# Redesigning a minibinder for an ArsR family regulator

The target was an ArsR family transcriptional regulator from Nitrosomonadales.

Target sequence: MTYAEEIAASRRLAILLALYFAPGYTLNRAALRHQVEMTGYVTSADKMASEIAWLAEMELVEPLELDAVRLTARGEDVALGRSQTPGVRRPSPGETNGTR

Starting binder: MKFFRLIKEYKKEYETPDLKVIMAALFLENSNTLVFDFKVIYNGKLFLTASYFYNISDGSFSSIRSYSKDDSKLIEKIIKIKKKLIKEYLKEN

Backbone model:
């Protein structure tokens, strides 16, 4: 496993978690990209498009109108660590819970 | 160990028979940024998304919005609702 593959796996988890915390599990693609960058993963528009396409092929997200993206039930399970998908990093406990 | 940290999850809705506005607020500890995300459903269809990013460290503010059509009266009503929901968050947090 290369460092690039680890970074991609972590970026994909960040995408799923951003959607998990979003209203109705939905964000505009540009807003999603911005939020992912603010968590620490510099992501070009082209890279975000390719990652969204990959996640959609794996049925973890669903592209919607208005350039929106929605987390699927399968994507929620992966984001929360209830199931695993090769190519997506598993969350640590602090990443899936807010503080009270 | 932590990938990113959510200090507090806050969720609020405004709903009438034809309009639903859902807000989520979260704090991104890594970047010291407060985020307000909105999803707006009008007559059962996605009408608008909006995300607002306030960086507490430098006070910068940005927004990203997407909507299905330019209905100025509906958009103006949604803006008032968004401001109300943000104000309620700030009073409670």
């Amino acid at each position: 496993m290369t460092y690039a593959e680890e970074i991609a796996a972590s970026r994909r988890l960040a995408i799923l978690l951003a959607l998990y915390f979003a209203p109705g599990y939905t964000l505009n693609r540009a807003a999603l990209r911005h939020q992912v960058e603010m968590t620490g993963y510099v992501t070009s528009a082209d890279k975000m498009a390719s990652e969204i396409a990959w996640l959609a092929e794996m049925e973890l997200v669903e592209p919607l109108e208005l350039d929106a993206v929605r987390l699927t039930a399968r994507g929620e399970d992966v984001a929360l660590g209830r199931s695993q998908t090769p190519g997506v990093r598993r969350p640590s406990p602090g990443e899936t819970n807010g503080t009270r | 160990m932590k990938f990113f940290r959510l200090i507090k999850e806050y969720k609020k809705e405004y709903e009438t028979p034809d309009l639903k506005v859902i807000m989520a607020a979260l704090f991104l500890e890594n970047s010291n940024t407060l985020v307000f995300d909105f999803k707006v459903i009008y007559n059962g269809k996605l009408f608008l998304t909006a995300s607002y990013f306030y960086n507490i460290s430098d006070g910068s503010f940005s927004s990203i919005r997407s909507y299905s059509k330019d209905d100025s009266k509906l958009i103006e009503k949604i803006i008032k609702i968004k401001k109300k929901l943000i104000k309620e968050y700030l009073k409670e947090n």

Nothing was measured at the bench: every structure and outcome here is a computed prediction.

## Round 1: phenylalanine 4 to leucine, asparagine 30 to aspartate, lysine 39 to arginine, tyrosine 67 to alanine

This variant was a drop, predicted to bind much worse than the starting binder, which remained the reference. Originally, Phe4 lay against the target's Leu17 and Thr39, while Asn30 and Lys39 hydrogen-bonded to the target's Thr39 backbone and Thr26, respectively. Aspartate lacks asparagine's hydrogen-bond donor, a possible liability, but the variant had no reliable pose to inspect.

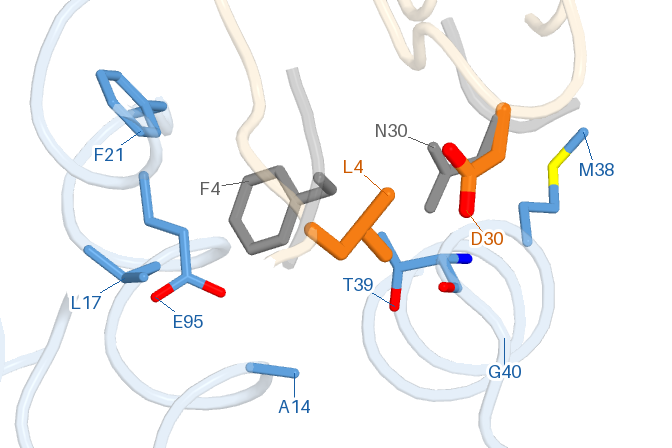
Leu4 and Asp30 overlaid on the reference pose near target Leu17 and Thr39, with old side chains gray, new ones orange and target residues blue. Each close-up shows one of several predicted models, with close polar atoms joined by dashes; the text follows the consensus of the predictions, so the two can differ.

## Round 2: lysine 2 to aspartate, phenylalanine 3 to glycine, glutamate 9 to methionine, phenylalanine 53 to tyrosine

The predicted effect on affinity was strongly detrimental, and no dependable complex emerged. In the binder's opening loop, Phe3 had packed against target Ser10, Ala14, Tyr41, Arg89 and Glu95. Glycine has no side chain to fill that space, making it a suspect, though not the only one.

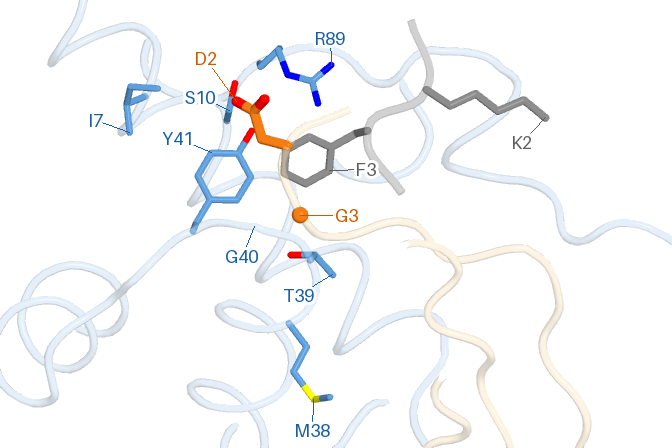
Gly3 and Asp2 overlaid on the reference pose near target Ser10, Tyr41 and Arg89.

## Round 3: lysine 8 to glutamate, leucine 48 to lysine, isoleucine 64 to tyrosine

Here was the deal with this variant: it was predicted to bind far worse, and its position on the target was uncertain. Lys8 and Leu48 had made little contact, but Ile64, on the binder's fifth strand, had rested on the target's helical Ala30, Ala31 and His34. Tyrosine may have been too bulky there.

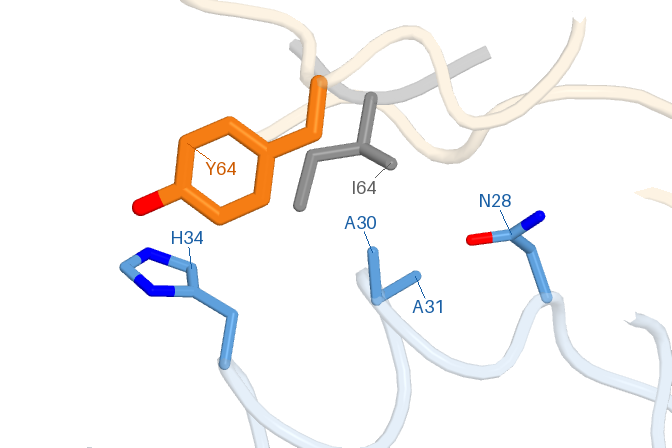
Tyr64 overlaid on the reference pose beside target Ala30, Ala31 and His34.

## Round 4: phenylalanine 3 to isoleucine, phenylalanine 53 to tyrosine

For this pair, predicted affinity declined sharply, leaving no trustworthy pose. The binder's Phe53, on the fourth strand, had packed against target His34, Gln35 and Met38. Tyrosine added a polar hydroxyl there while isoleucine shrank the side chain at position 3, and the effects could not be separated.

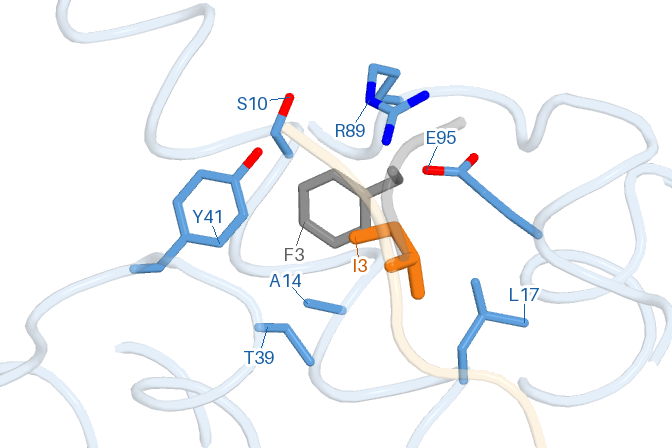
Ile3 overlaid on the reference pose near target Ala14, Tyr41 and Glu95.

## Round 5: lysine 2 to histidine, phenylalanine 3 to isoleucine, leucine 6 to methionine, serine 68 to asparagine

In this variant, the binder's predicted hold was stronger, and it became the reference. Ile3 settled against target Leu13, Ala14 and Glu95, so isoleucine was tolerable in this company. Met6, on the first strand, kept leucine's contact with target Phe21 and added Gly98, but lost a backbone hydrogen bond to Thr99. His2 and Asn68 offered little contact. The nonpolar side chains may have fitted better together, but no change could be credited alone.

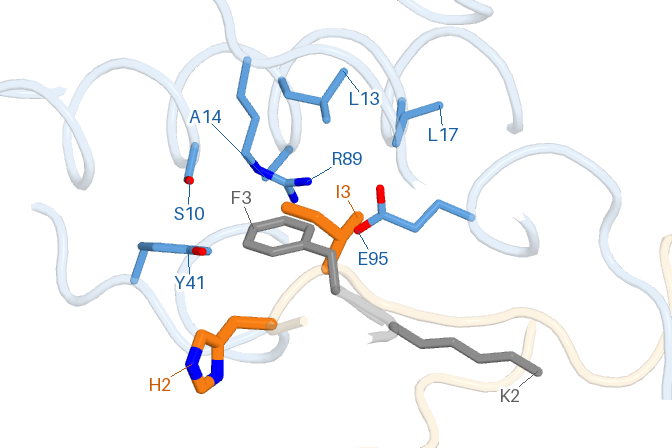
Ile3 and His2 near target Leu13, Ala14 and Glu95.

## Round 6: aspartate 37 to glutamate, lysine 39 to glycine, serine 62 to arginine, arginine 65 to glutamate

This variant brought no predicted gain or loss, and the reference stayed. On the binder's third strand, Glu37 kept aspartate's contacts with target Pro23 and Leu27, while Gly39 gave up the hydrogen bond to Thr26. The longer Arg62 formed a hydrogen bond with target His34, perhaps offsetting that loss.

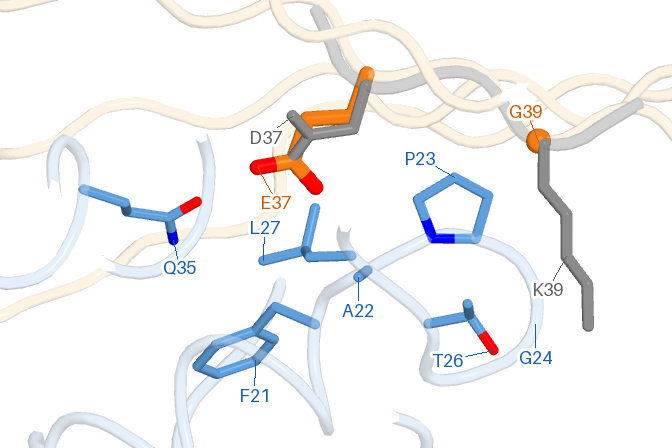
Glu37 and Gly39 beside target Pro23, Thr26 and Leu27.

## Round 7: isoleucine 3 to arginine, threonine 33 to serine

The expected effect on affinity was severely detrimental, and the binder could not be placed with confidence. Arginine put a charge where Ile3 had met the target's nonpolar Leu13 and Ala14. Serine removed a methyl group where Thr33 had leaned on target Met38. Either could have spoiled the packing.

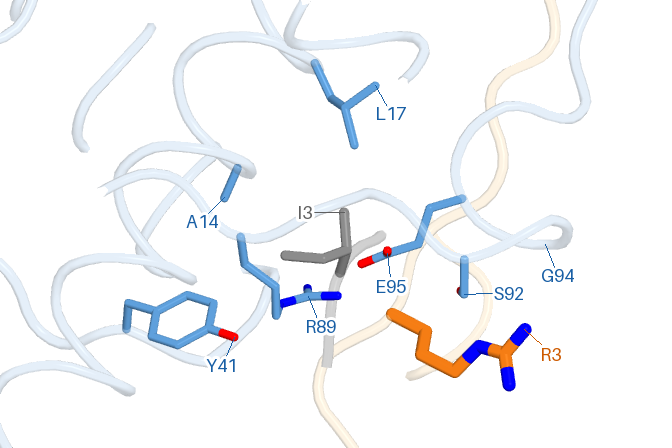
Arg3 near target Ala14, Arg89 and Glu95.

## Round 8: methionine 1 to asparagine, phenylalanine 4 to tyrosine, serine 31 to asparagine

The story with this variant was much weaker predicted binding, without a settled pose. In the reference, Phe4 sat among target Leu17, Ala18, Phe21 and Thr39, a largely greasy setting that may disfavor a hydroxyl. The binder's loop residue Ser31 hydrogen-bonded to the backbone of target Met38, an arrangement asparagine might not reproduce.

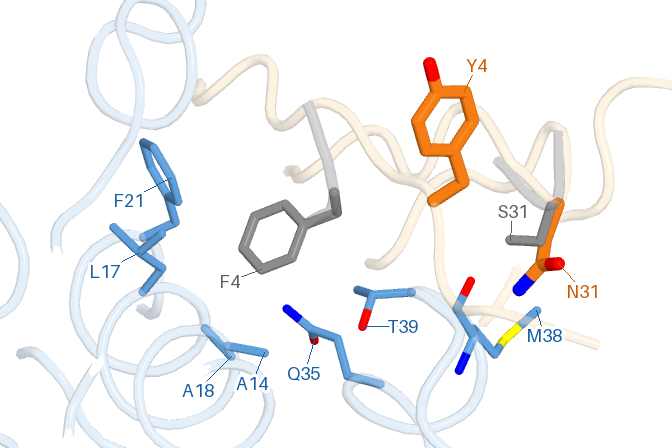
Tyr4 and Asn31 overlaid on the reference pose near target Leu17, Phe21 and Met38.

## Round 9: aspartate 37 to glutamate, lysine 45 to glutamate

For this pair, predicted affinity fell steeply, and no convincing complex formed. Glu37 had been tolerated in round 6, which cast suspicion on Glu45 or the combination. Yet the binder's Lys45 had no consistent contact with the target, so the contacts did not explain the result.

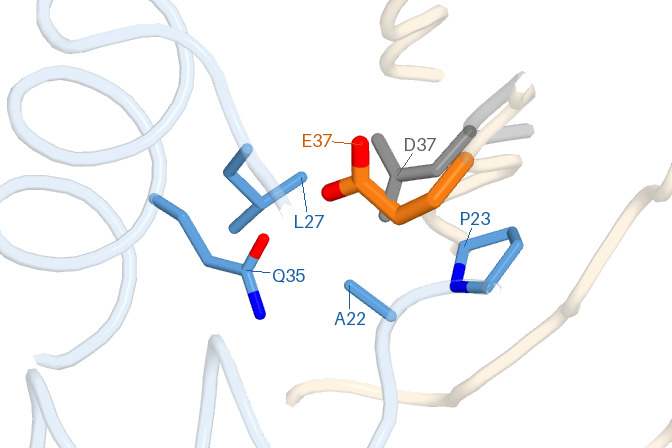
Glu37 beside target Pro23, Leu27 and Gln35.

## Round 10: serine 31 to alanine, phenylalanine 53 to methionine

In this variant, the modelled hold was weaker. Ala31 still touched target Met38 but had no hydroxyl to bond with its backbone. Met53 kept target His34 and Met38 while losing Gln35, suggesting that a ring covered this helix better. The binder's Asp37 gained a hydrogen bond to that glutamine, but Met6 slipped off target Phe21 and Gly98.

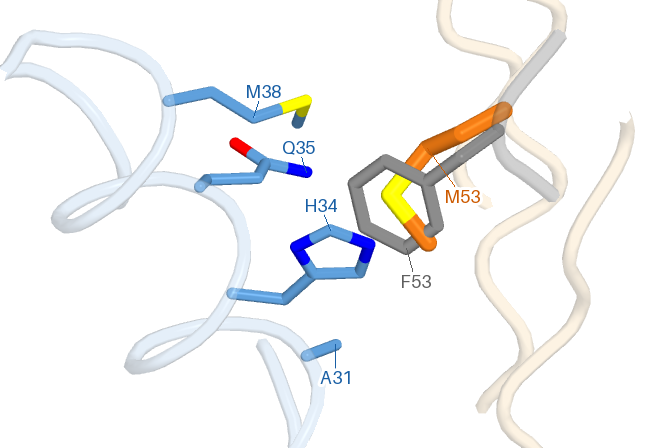
Met53 beside target His34, Gln35 and Met38.

## Round 11: phenylalanine 4 to glycine, isoleucine 7 to lysine, serine 31 to lysine, phenylalanine 53 to tyrosine

This variant was a drop, with far poorer predicted binding and no credible pose. It removed the Phe4 ring and the Ser31 hydroxyl together. It also put a positive charge where Ile7 had packed against the target's positive Arg100. Any of these, or Tyr53, could have contributed.

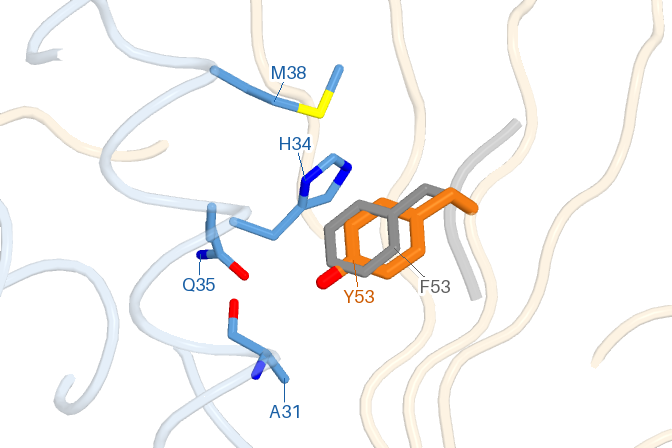
Tyr53 overlaid on the reference pose near target His34, Gln35 and Met38.

## Round 12: histidine 2 to phenylalanine, methionine 6 to valine, phenylalanine 38 to methionine, serine 62 to tyrosine

The computed effect on affinity was heavily detrimental. Unlike histidine, Phe2 packed widely, against target Leu13, Ala14, Leu17, Thr39, Tyr41 and Glu95. However, Ile3 lost its contacts with target Ala14 and Glu95, and Ser31 lost its hydrogen bond. Val6 kept target Phe21, and Tyr62 met target His34. The new ring may have displaced its neighbor more than it added grip.

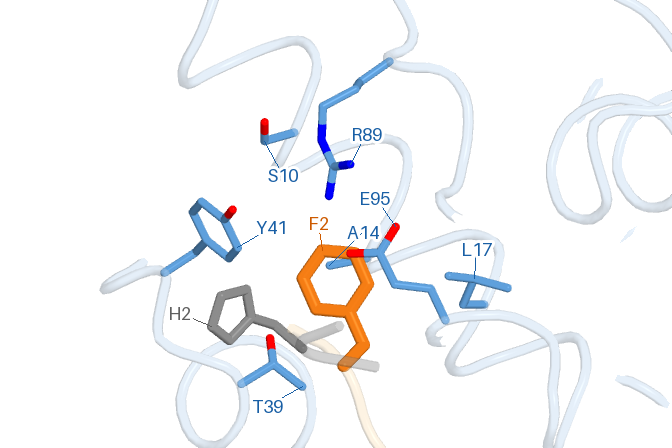
Phe2 near target Ala14, Leu17 and Tyr41, with the old binder overlaid on the new pose.

## Round 13: isoleucine 3 to leucine, phenylalanine 4 to tyrosine, arginine 5 to glutamate, phenylalanine 47 to serine

The upshot for this variant was far weaker predicted binding. Tyr4 kept phenylalanine's contacts and added target Ala14 and Gln35, but Leu3 held on to target Glu95 alone. The binder's Lys39 also lost its hydrogen bond to target Thr26. Ser47 stripped a large nonpolar side chain from the fourth strand, possibly unsettling the fold. Contacts alone hardly explained so large a decline.

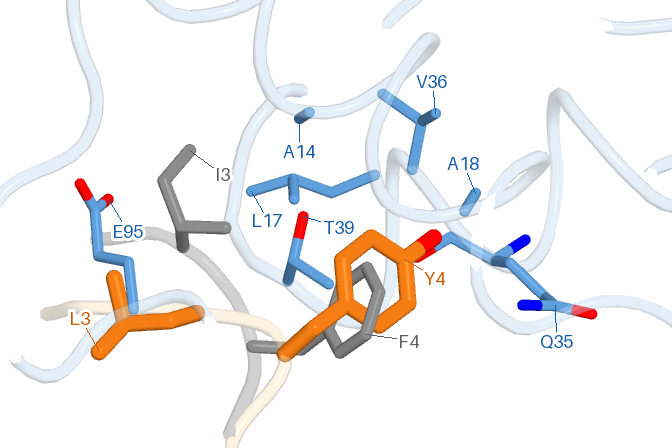
Tyr4 and Leu3 near target Ala14, Leu17, Gln35 and Glu95.

## Round 14: lysine 8 to glutamate, aspartate 37 to asparagine

For this pair, predicted affinity improved, making it the new reference. Asn37 still packed on target Pro23 and Leu27 and now hydrogen-bonded to Gln35. A neutral amide may suit that partly nonpolar spot better than an acid. Glu8, also present in round 3, kept the backbone hydrogen bond to target Gly98 and added packing there. Meanwhile Phe4 left target Phe21 for Leu13, Ala14 and Tyr41, so the gain may have involved a wider rearrangement.

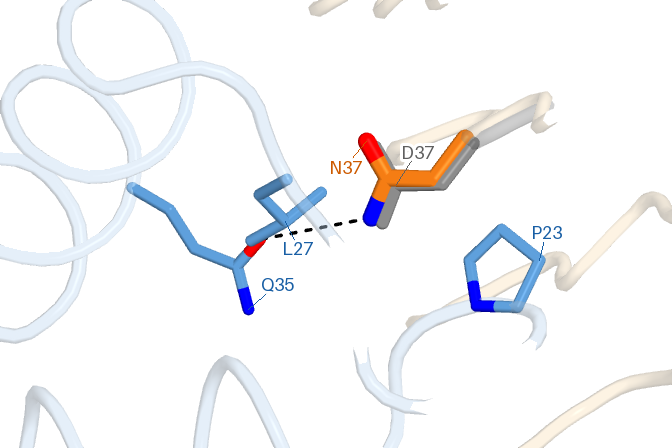
Asn37 beside target Pro23, Leu27 and Gln35.

## Round 15: isoleucine 22 to glutamate, phenylalanine 53 to tyrosine

In this variant, the expected hold was weaker, and the reference stood. Tyr53 gained packing on target Met38 and a hydrogen bond to Gln35. On the second strand, however, Glu22 only grazed target Pro23, where isoleucine had packed, and Lys39 lost its bond to target Thr26. Every variant carrying Tyr53 had now fared worse, though its local contacts did not show why.

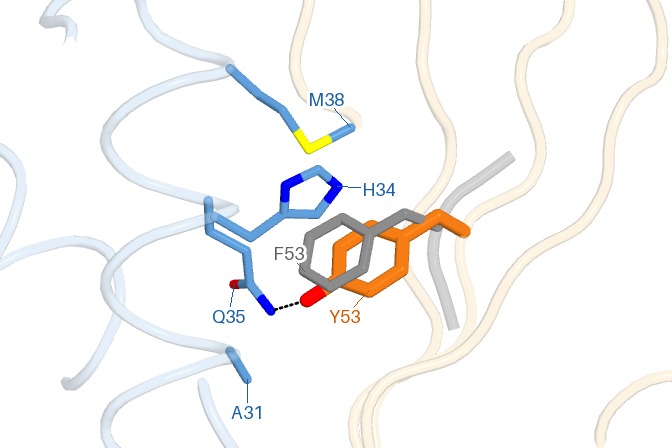
Tyr53 beside target His34, Gln35 and Met38.

## Round 16: phenylalanine 4 to methionine, glutamate 8 to aspartate, lysine 11 to tryptophan, leucine 28 to valine

This variant was a drop, predicted to bind far worse. Met4 retained only target Thr39, abandoning Leu13, Ala14, Leu17, Tyr41 and a backbone hydrogen bond to Glu95. Asp8 lost the backbone bond to target Gly98, and the shorter Val28 no longer reached target Gln35. Trp11 found target Pro23, apparently too little compensation for the loosened start of the binder.

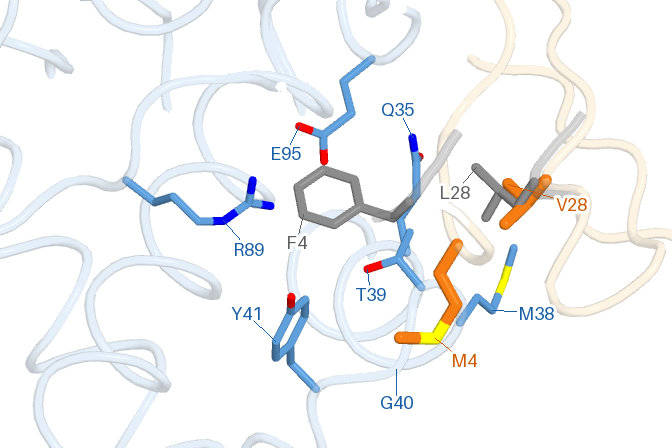
Met4 and Val28 near target Gln35, Met38, Thr39 and Tyr41.

## Round 17: serine 31 to leucine, arginine 65 to glutamate, serine 66 to tyrosine

The predicted effect on affinity was markedly detrimental. Leu31 and Tyr66 both packed against the target, but the serines' hydrogen bonds to the backbones of target Met38 and Leu66 disappeared. Phe4 and Arg5 also lost hydrogen bonds. Since Glu65 had been tolerated in round 6, replacing the small polar serines seemed the likelier cause.

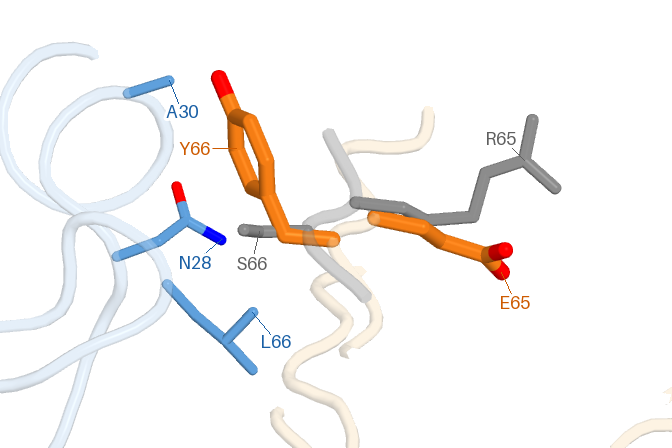
Tyr66 and Glu65 near target Asn28, Ala30 and Leu66.

## Round 18: isoleucine 22 to glutamate, alanine 24 to histidine, tyrosine 67 to serine

Here was the deal with this variant: it was predicted to bind better, and it became the reference. Ala24 had merely brushed the target, whereas His24 hydrogen-bonded to the backbone of target Phe21 and packed on Ala22 and Pro23. Glu22 packed on that proline this time, and Ser67 stayed peripheral. The binder's Lys39 lost its bond to target Thr26 but escaped the like charge of target Arg70. Histidine's reach was a plausible source of the gain, though it was never tested alone.

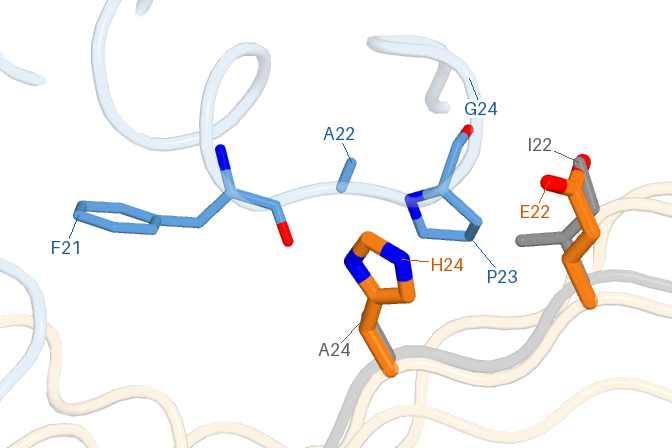
His24 and Glu22 beside target Phe21, Ala22 and Pro23.

## The final design

The best design carried the changes from rounds 5, 14 and 18. It had a confidently modelled interface and was predicted to bind far better than the starting binder.

Final binder: MHIFRMIEEYKKEYETPDLKVEMHALFLENSNTLVFNFKVIYNGKLFLTASYFYNISDGSFSSIRSSNKDDSKLIEKIIKIKKKLIKEYLKEN

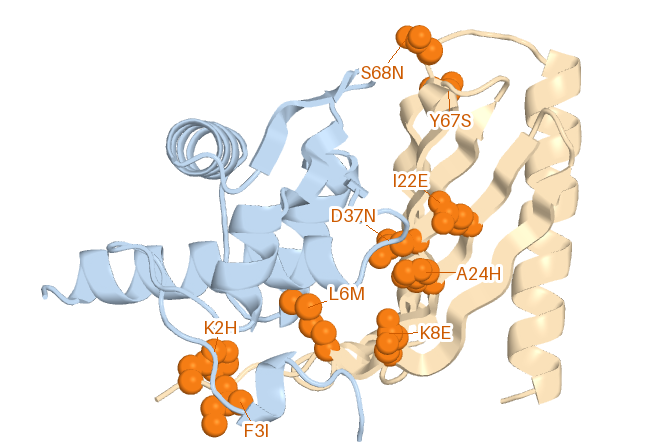
The final complex, with the target pale blue, the binder pale orange and side chains that differ from the start as orange spheres.

## What this target wants from a binder

The predictions favored nonpolar side chains against the target's Leu13, Ala14, Leu17 and Phe21, supplied by the binder's Phe4 and Met6, with Ile3 alongside. Binder positions 5 to 9 engaged the target's tail, including a backbone hydrogen bond from Glu8 to target Gly98 and a salt bridge from Glu9 to target Arg100.

Around target Pro23, the favored binder residues could both pack and hydrogen-bond: His24 and Asn37. The target helix spanning Ala30 to Met38 was best served by the binder's nonpolar Leu28, Phe53 and Ile64. Small serines at binder positions 31 and 66 reached the target's backbone.

The predictions disfavored variants that replaced Phe4, Phe53 or either serine, put glycine or arginine at position 3, or added a ring at position 64 or phenylalanine at position 2. Because changes always came in groups, these preferences remained inferences, and extra contacts at one position repeatedly failed to improve the design as a whole.